The binder, a nanobody, covers a patch of the transcription elongation factor GreAB from Myxococcota where a short stretch of helix, a strand and several loops meet. The surface mixes nonpolar side chains with charged groups and exposed backbone. All structures and effects on binding here are a model's predictions, not measurements.

Target sequence: MTQAKLDKEALKQALVGLLSAERDTVREAQRATSEGVTHEDNRQESDKDMRSTEASYLARGQAARAQALEEDVNKVRAMALRKFREDSPIGISAVVELVVDGAQERLVWLAPAGGGSELEQAGQLIHVVTPPSPLGRLLLGAHVGDLFDLETPGKSEEIEIRAVQ

Starting nanobody: QVQLQESGGGLVQPGGSLRLSCAASGSIEDPYAWGWYRQTPGNQRELVATIQFDGVTRYADSLKGRFTISRENAENTVYLQMNSLKPEDTAIYYCKYVELDEDGDVDVYWGQGTQVTVSS

Predicted starting complex, target first:
């Protein structure tokens, strides 16, 4: 019992806010890229063709990323928040305390989207992890007390699942 | 709904080997992972080994090199080969099966257990 109980509704709203802000930033960048192409119609044909082609590719990529972020926001909004007991299998919405290599404590939140995001609550840093990620695949369906290796390129870490909420 | 049937347990002398198997039947949907756990009286179940659907295996560190998990996907069966058995390996061994539901969350199923006894 080393971690304070967290407010998962507040974590959910924080993640929605973070993903929404990122989506909005990408949409604004997309709009600026598209305006740049329009304003350059009167340039030299070769310069315009090169810049218009590059800007059009960038704008399509930005649109795709913004759409993916919108879908991520919706997944997080729709996530049901569960209560986990010590003997429950770890699933979506679990906040999991890990001990890495017998020493480093890490607090992770298994969420349907937003992997790689970091949230803070009550002075604690929470790393968002998704089921398809290497750590997420290890955690999904696991139990408190499980101890195993996580292998990534060039590195092997021993993971102990210490607690769940 | 999935049913698990373990087999292969029994009495063996120290240094011996056993191969446990666990077959799943019923409504097999989106297989995710298999596991073997063991439990002695008065203690928590402990992880022995897992194998994910893509073949990635993980072991409890103290058992590396002695135990091997493997699977036969066509028959929905997982195996645990246990070599160089020691008295401290005496336990009830449980098969675990994990599926994903449509939301990407988990359904976990357990077998009833098979006794392994390592004794002179």

Numbering is sequential along each chain rather than by an antibody scheme. Every mutation is in the binder, and each step is compared with the working design, the best so far.

## Step 1: D54E

Does D54E disrupt the binder's association with the target?

Prediction: Yes, association is disrupted.

Asp54, in the binder's CDR2, forms a salt bridge with target Arg137. Glutamate keeps the charge but makes no steady contact, probably because its extra methylene misplaces the carboxylate. Asp54 stays.

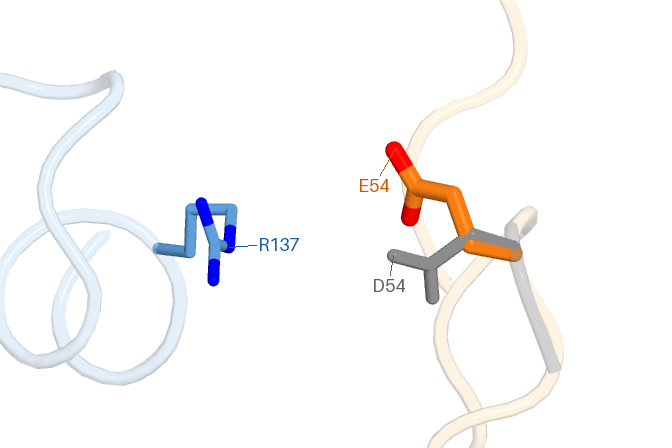
D54E beside target Arg137, with the old side chain gray, the new one orange and target residues blue. The close-ups each come from a single predicted structure, whose polar contacts are dashed; the text goes by what most predictions agree on, which may be fewer bonds.

## Step 2: D54Y

Does D54Y bring about stronger binding than the working design's?

Prediction: No, binding weakens sharply.

Tyrosine replaces Arg137's small, charged partner with a bulky neutral ring, and the model can no longer place the binder reliably. Both charge and size could contribute. The mutation is dropped.

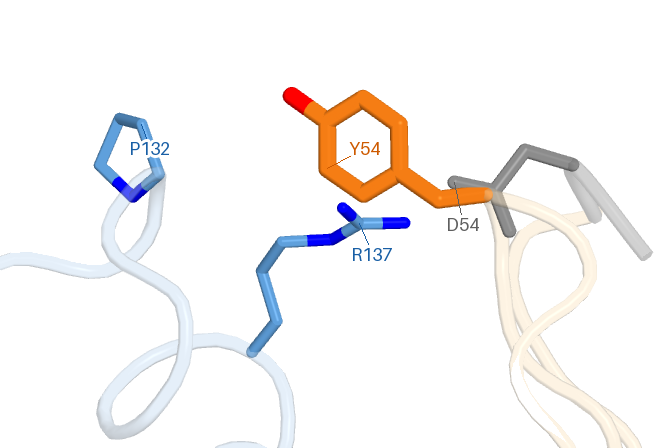
D54Y laid onto the earlier design's pose, with target Pro132 and Arg137.

## Step 3: Y32G, D54L, G104F

Should we worry that Y32G, D54L and G104F might wreck binding?

Prediction: Yes, binding becomes far worse.

The binder's Tyr32, in CDR1, hydrogen-bonds to the backbone of target Arg137 and rests against Leu140. Glycine can do neither with a side chain, and Leu54 cannot form a salt bridge. In CDR3, Gly104 only grazes target Ile92 and Leu140. With no dependable pose, the phenylalanine's own effect is unknown. None is kept.

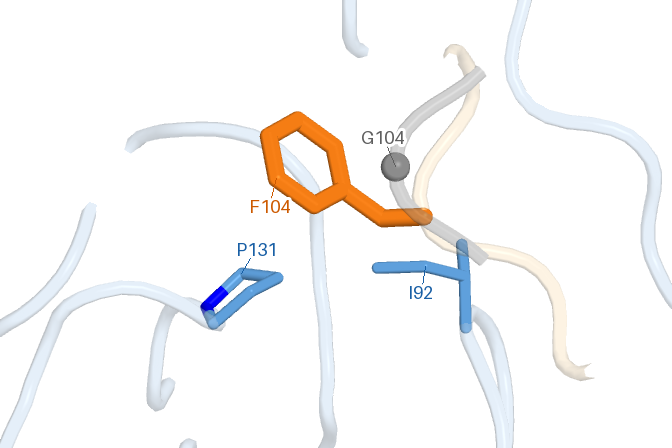
G104F with target Ile92 and Pro131.

## Step 4: V106D

Does V106D disrupt association with the target?

Prediction: Yes, severely.

Val106, in the binder's CDR3, lies against target Leu140 and Gly141. Aspartate leaves the binding mode uncertain, plausibly because a carboxylate would shed water here without finding a positive partner. Valine remains.

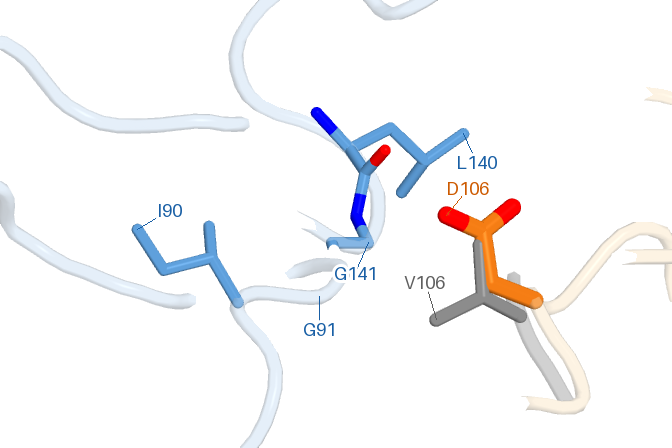
V106D laid onto the earlier design's pose, with target Ile90, Gly91, Leu140 and Gly141.

## Step 5: D54N

Does D54N give stronger binding than the working design?

Prediction: No, binding is much weaker.

Asparagine nearly matches aspartate in shape but is neutral, and no convincing complex emerges. Together with the glutamate result, this suggests that target Arg137 needs both a negative charge and the right reach. Asp54 is retained.

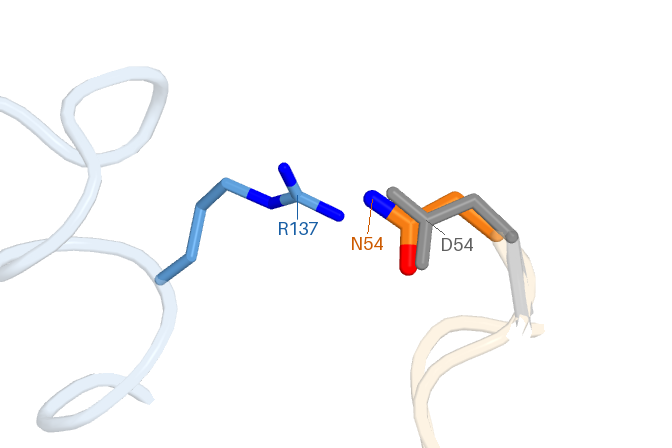
D54N laid onto the earlier design's pose, with target Arg137.

## Step 6: K96R

Is there reason to fear that K96R harms binding?

Prediction: Yes, binding worsens greatly.

Lys96, at the base of the binder's CDR3, hydrogen-bonds to the backbone of target Gly141 and leans on His143. Arginine preserves the charge, yet the model finds no trustworthy arrangement. Its broad guanidinium group may not fit where lysine's compact amine does. Lysine stays.

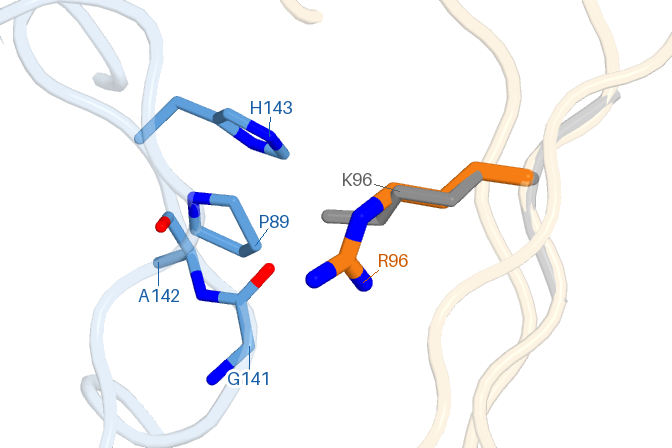
K96R laid onto the earlier design's pose, with target Pro89, Gly141, Ala142 and His143.

## Step 7: G104Y

Does G104Y disrupt the binder's association with the target?

Prediction: No, association is promoted.

Where glycine hardly reached the target, tyrosine packs against Ile92 and Pro131, nonpolar surfaces that suit an aromatic ring. The binder's Leu100 also meets target Leu140, and its Asp61 no longer sits near the like-charged target Glu158. These gains apparently outweigh binder Asp105 losing its contact with target Gly91 and its hydrogen bond to the Ile92 backbone. G104Y joins the working design.

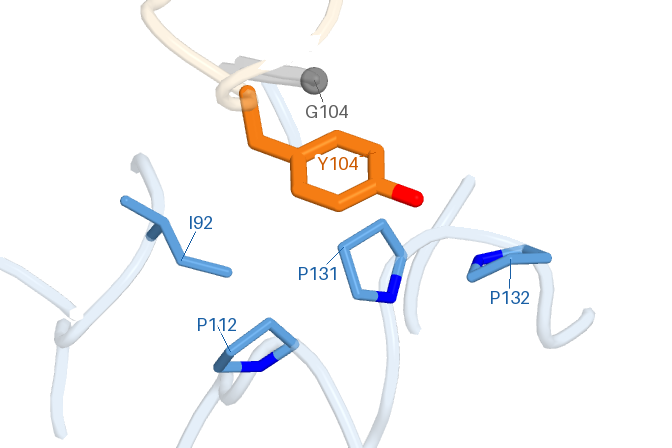
G104Y with target Ile92, Pro112, Pro131 and Pro132.

## Step 8: D54T, V56S

Do D54T and V56S bring about stronger binding?

Prediction: No, binding falls off steeply.

Both CDR2 positions face target Arg137, Asp54 through its salt bridge and Val56 only glancingly. With two small hydroxyl side chains, the binder's placement becomes unreliable. Earlier steps make the lost charge the likelier cause, though serine is not tested alone. Both are discarded.

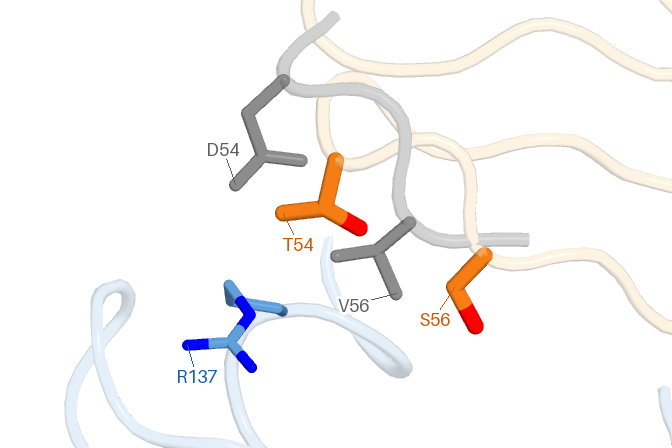
D54T and V56S with target Arg137.

## Step 9: L100W, Y104L

Should we be concerned that L100W and Y104L might spoil binding?

Prediction: Yes, binding suffers badly.

In the binder's CDR3, Leu100 touches target Leu140, while Tyr104 covers Ile92 and Pro131. The variant has no well-defined pose. Tryptophan may crowd its site, or leucine may cover less than the ring did, but the pair cannot be separated. Neither is carried forward.

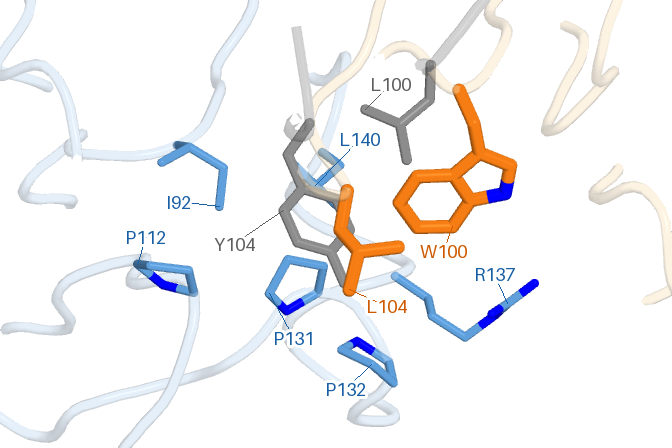
Y104L and L100W with target Ile92, Pro131, Pro132 and Leu140.

## Step 10: Y104F, D105K, V108Y

Do Y104F, D105K and V108Y disrupt association?

Prediction: Yes, it is heavily disrupted.

The model cannot settle on a complex. Phenylalanine removes the hydroxyl of binder Tyr104. Asp105 by now has no steady contact, but lysine could bring a positive charge near target Arg82. Tyrosine may be too large where binder Val108 meets target Pro89. Any of these could be responsible, and the working design is unchanged.

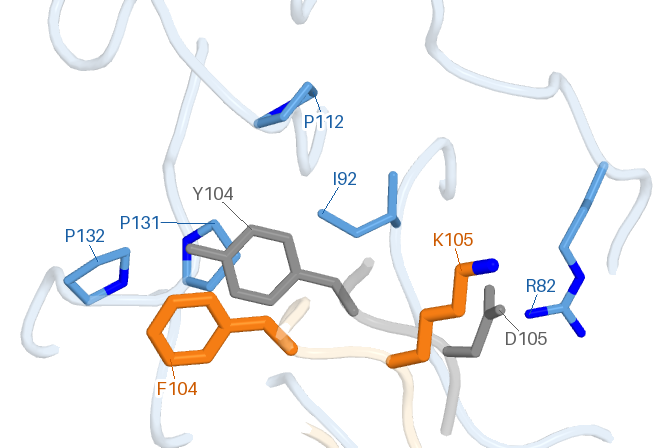
Y104F and D105K with target Arg82, Ile92, Pro131 and Pro132.

## Step 11: R58A, D105M

Do R58A and D105M yield stronger binding than the working design?

Prediction: Yes, stronger binding results.

In CDR2, alanine gives up Arg58's hydrogen bond to the backbone of target Asp149 but still touches Leu138. In CDR3, methionine replaces an idle aspartate and lies against target Arg82, whose long side chain offers nonpolar surface.

The binder's framework also gains contacts: Tyr37 with target His143, Leu47 with Asp146, and Gln44 through a hydrogen bond to the Val144 backbone. The binder may be seating more closely, though neither mutation can take sole credit. Both are kept.

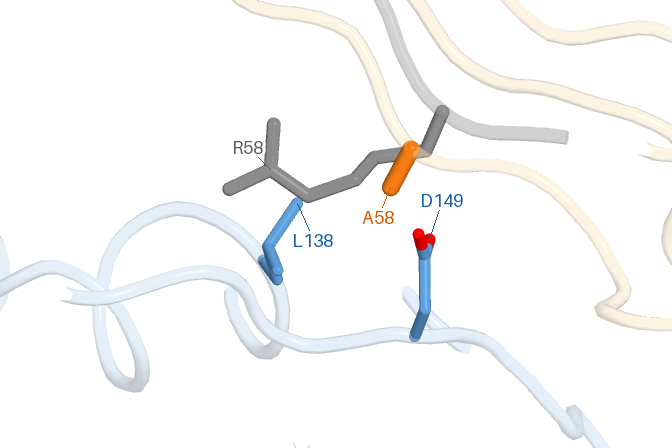
R58A with target Leu138 and Asp149.

## Step 12: D107T

Should we worry that D107T might damage binding?

Prediction: No, it seems to leave binding alone.

Neither aspartate nor threonine at this CDR3 position holds a steady target contact, which probably explains the tolerance. Neighboring Val106 picks up target Pro89 without clear benefit. The working design keeps Asp107.

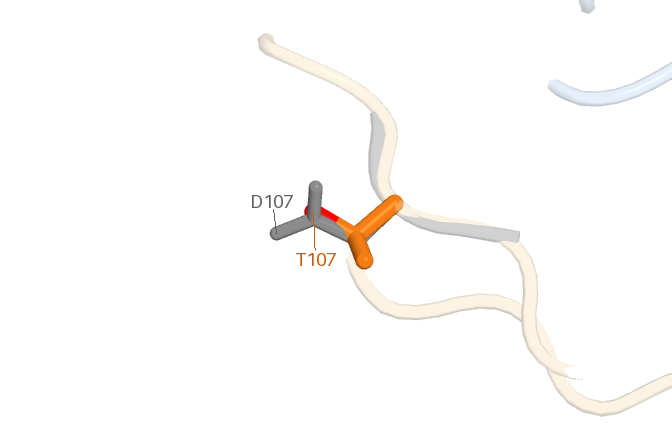
D107T, with no target residue close enough to be drawn.

## Step 13: D103E, Y104R, V106T

Do D103E, Y104R and V106T disrupt association with the target?

Prediction: Yes, and by a wide margin.

In CDR3, Asp103 brushes target Ile92, Tyr104 packs on Ile92 and Pro131, and Val106 now lightly touches the loops around Pro89 and Leu140. The variant cannot be positioned with confidence. Adding charge and polarity against largely nonpolar surfaces is a plausible cause, but no mutation is isolated. All are dropped.

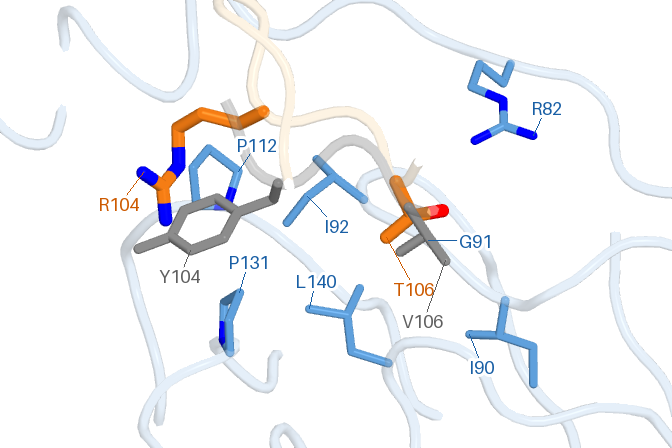
V106T and Y104R with target Ile90, Ile92, Pro131 and Leu140.

## Step 14: D30N, Q52L, L100A

Do D30N, Q52L and L100A bring about stronger binding?

Prediction: Yes, binding strengthens.

In CDR2, leucine forfeits Gln52's hydrogen bond to the backbone of target Arg137, but keeps packing on that residue and adds Leu138, a good nonpolar match. Ala100 loosens its hold on target Leu140, and position 30 in CDR1 has no steady contact before or after.

Elsewhere, binder Ala58 gains target Phe148, Lys96 packs on His143, and Tyr104 reaches Pro132. Broader packing may explain the result, but the credit belongs to the set. All three enter the working design.

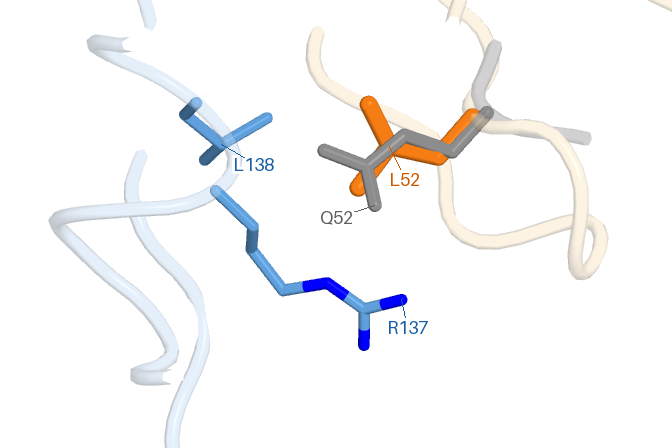
Q52L with target Arg137 and Leu138.

## Step 15: A58R, A100L, E102G

Is there cause to worry that A58R, A100L and E102G might hurt binding?

Prediction: Yes, binding worsens.

The binder's Arg58 regains its hydrogen bond to the backbone of target Asp149 and packs there, but loses Phe148. Leu100 again meets target Leu140, while position 102 has no steady contact either way.

Meanwhile, binder Leu52 loses target Leu138, Tyr104 loses Pro132, and Tyr59 loses a backbone-to-backbone hydrogen bond with Asp149. The larger side chains may prop the surfaces apart, although glycine could also loosen CDR3. None is kept.

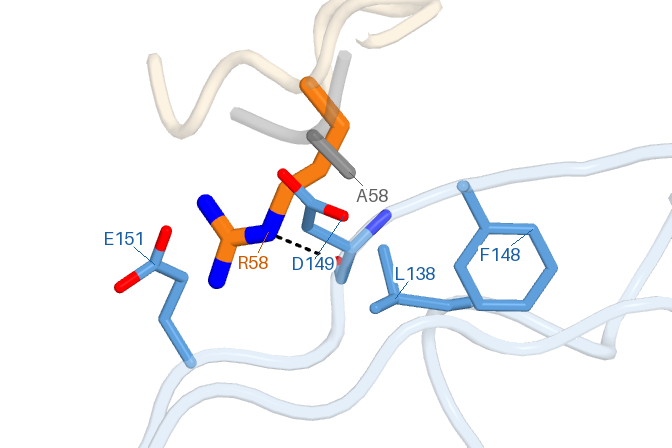
A58R with target Leu138, Phe148 and Asp149.

## What this target wants

The best design comes from step 14 and carries D30N, Q52L, R58A, L100A, G104Y and D105M. It is predicted to bind far better than the starting nanobody, with a confidently modelled interface.

Final sequence: QVQLQESGGGLVQPGGSLRLSCAASGSIENPYAWGWYRQTPGNQRELVATILFDGVTAYADSLKGRFTISRENAENTVYLQMNSLKPEDTAIYYCKYVEADEDYMVDVYWGQGTQVTVSS

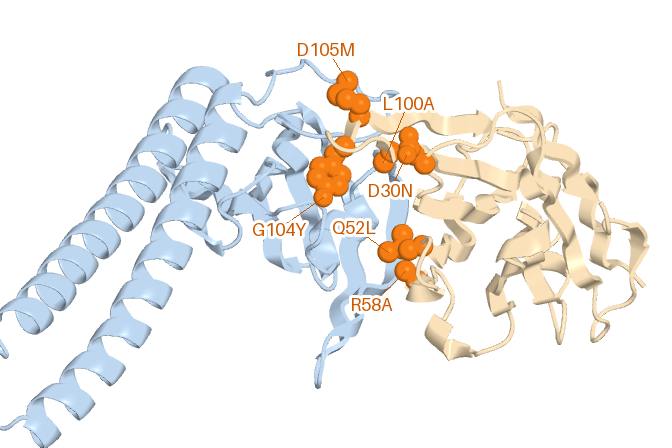
The final complex, with the target pale blue, the binder pale orange and side chains that differ from the start as orange spheres.

The predictions favor precise polar anchors on the binder: aspartate at 54 for target Arg137, and lysine at 96 for the Gly141 backbone and His143. Binder Tyr32 on the Arg137 backbone, Tyr37 on Asp146 and Trp110 on His143 persist from the start, though none is tested alone.

Around these, the predictions favor nonpolar packing: tyrosine at 104 over target Ile92, Pro131, Pro132 and Leu140, and valines at 106 and 108 by Pro89. Leu52 and Ala58 near target Leu138, Met105 against Arg82, and a small Ala100 also suit the interface, with support only from combined mutations.

The predictions argue against replacing Asp54 or Lys96, even with close chemical relatives, against a negative charge at 106, and, more tentatively, against restoring bulk at 58 and 100 together.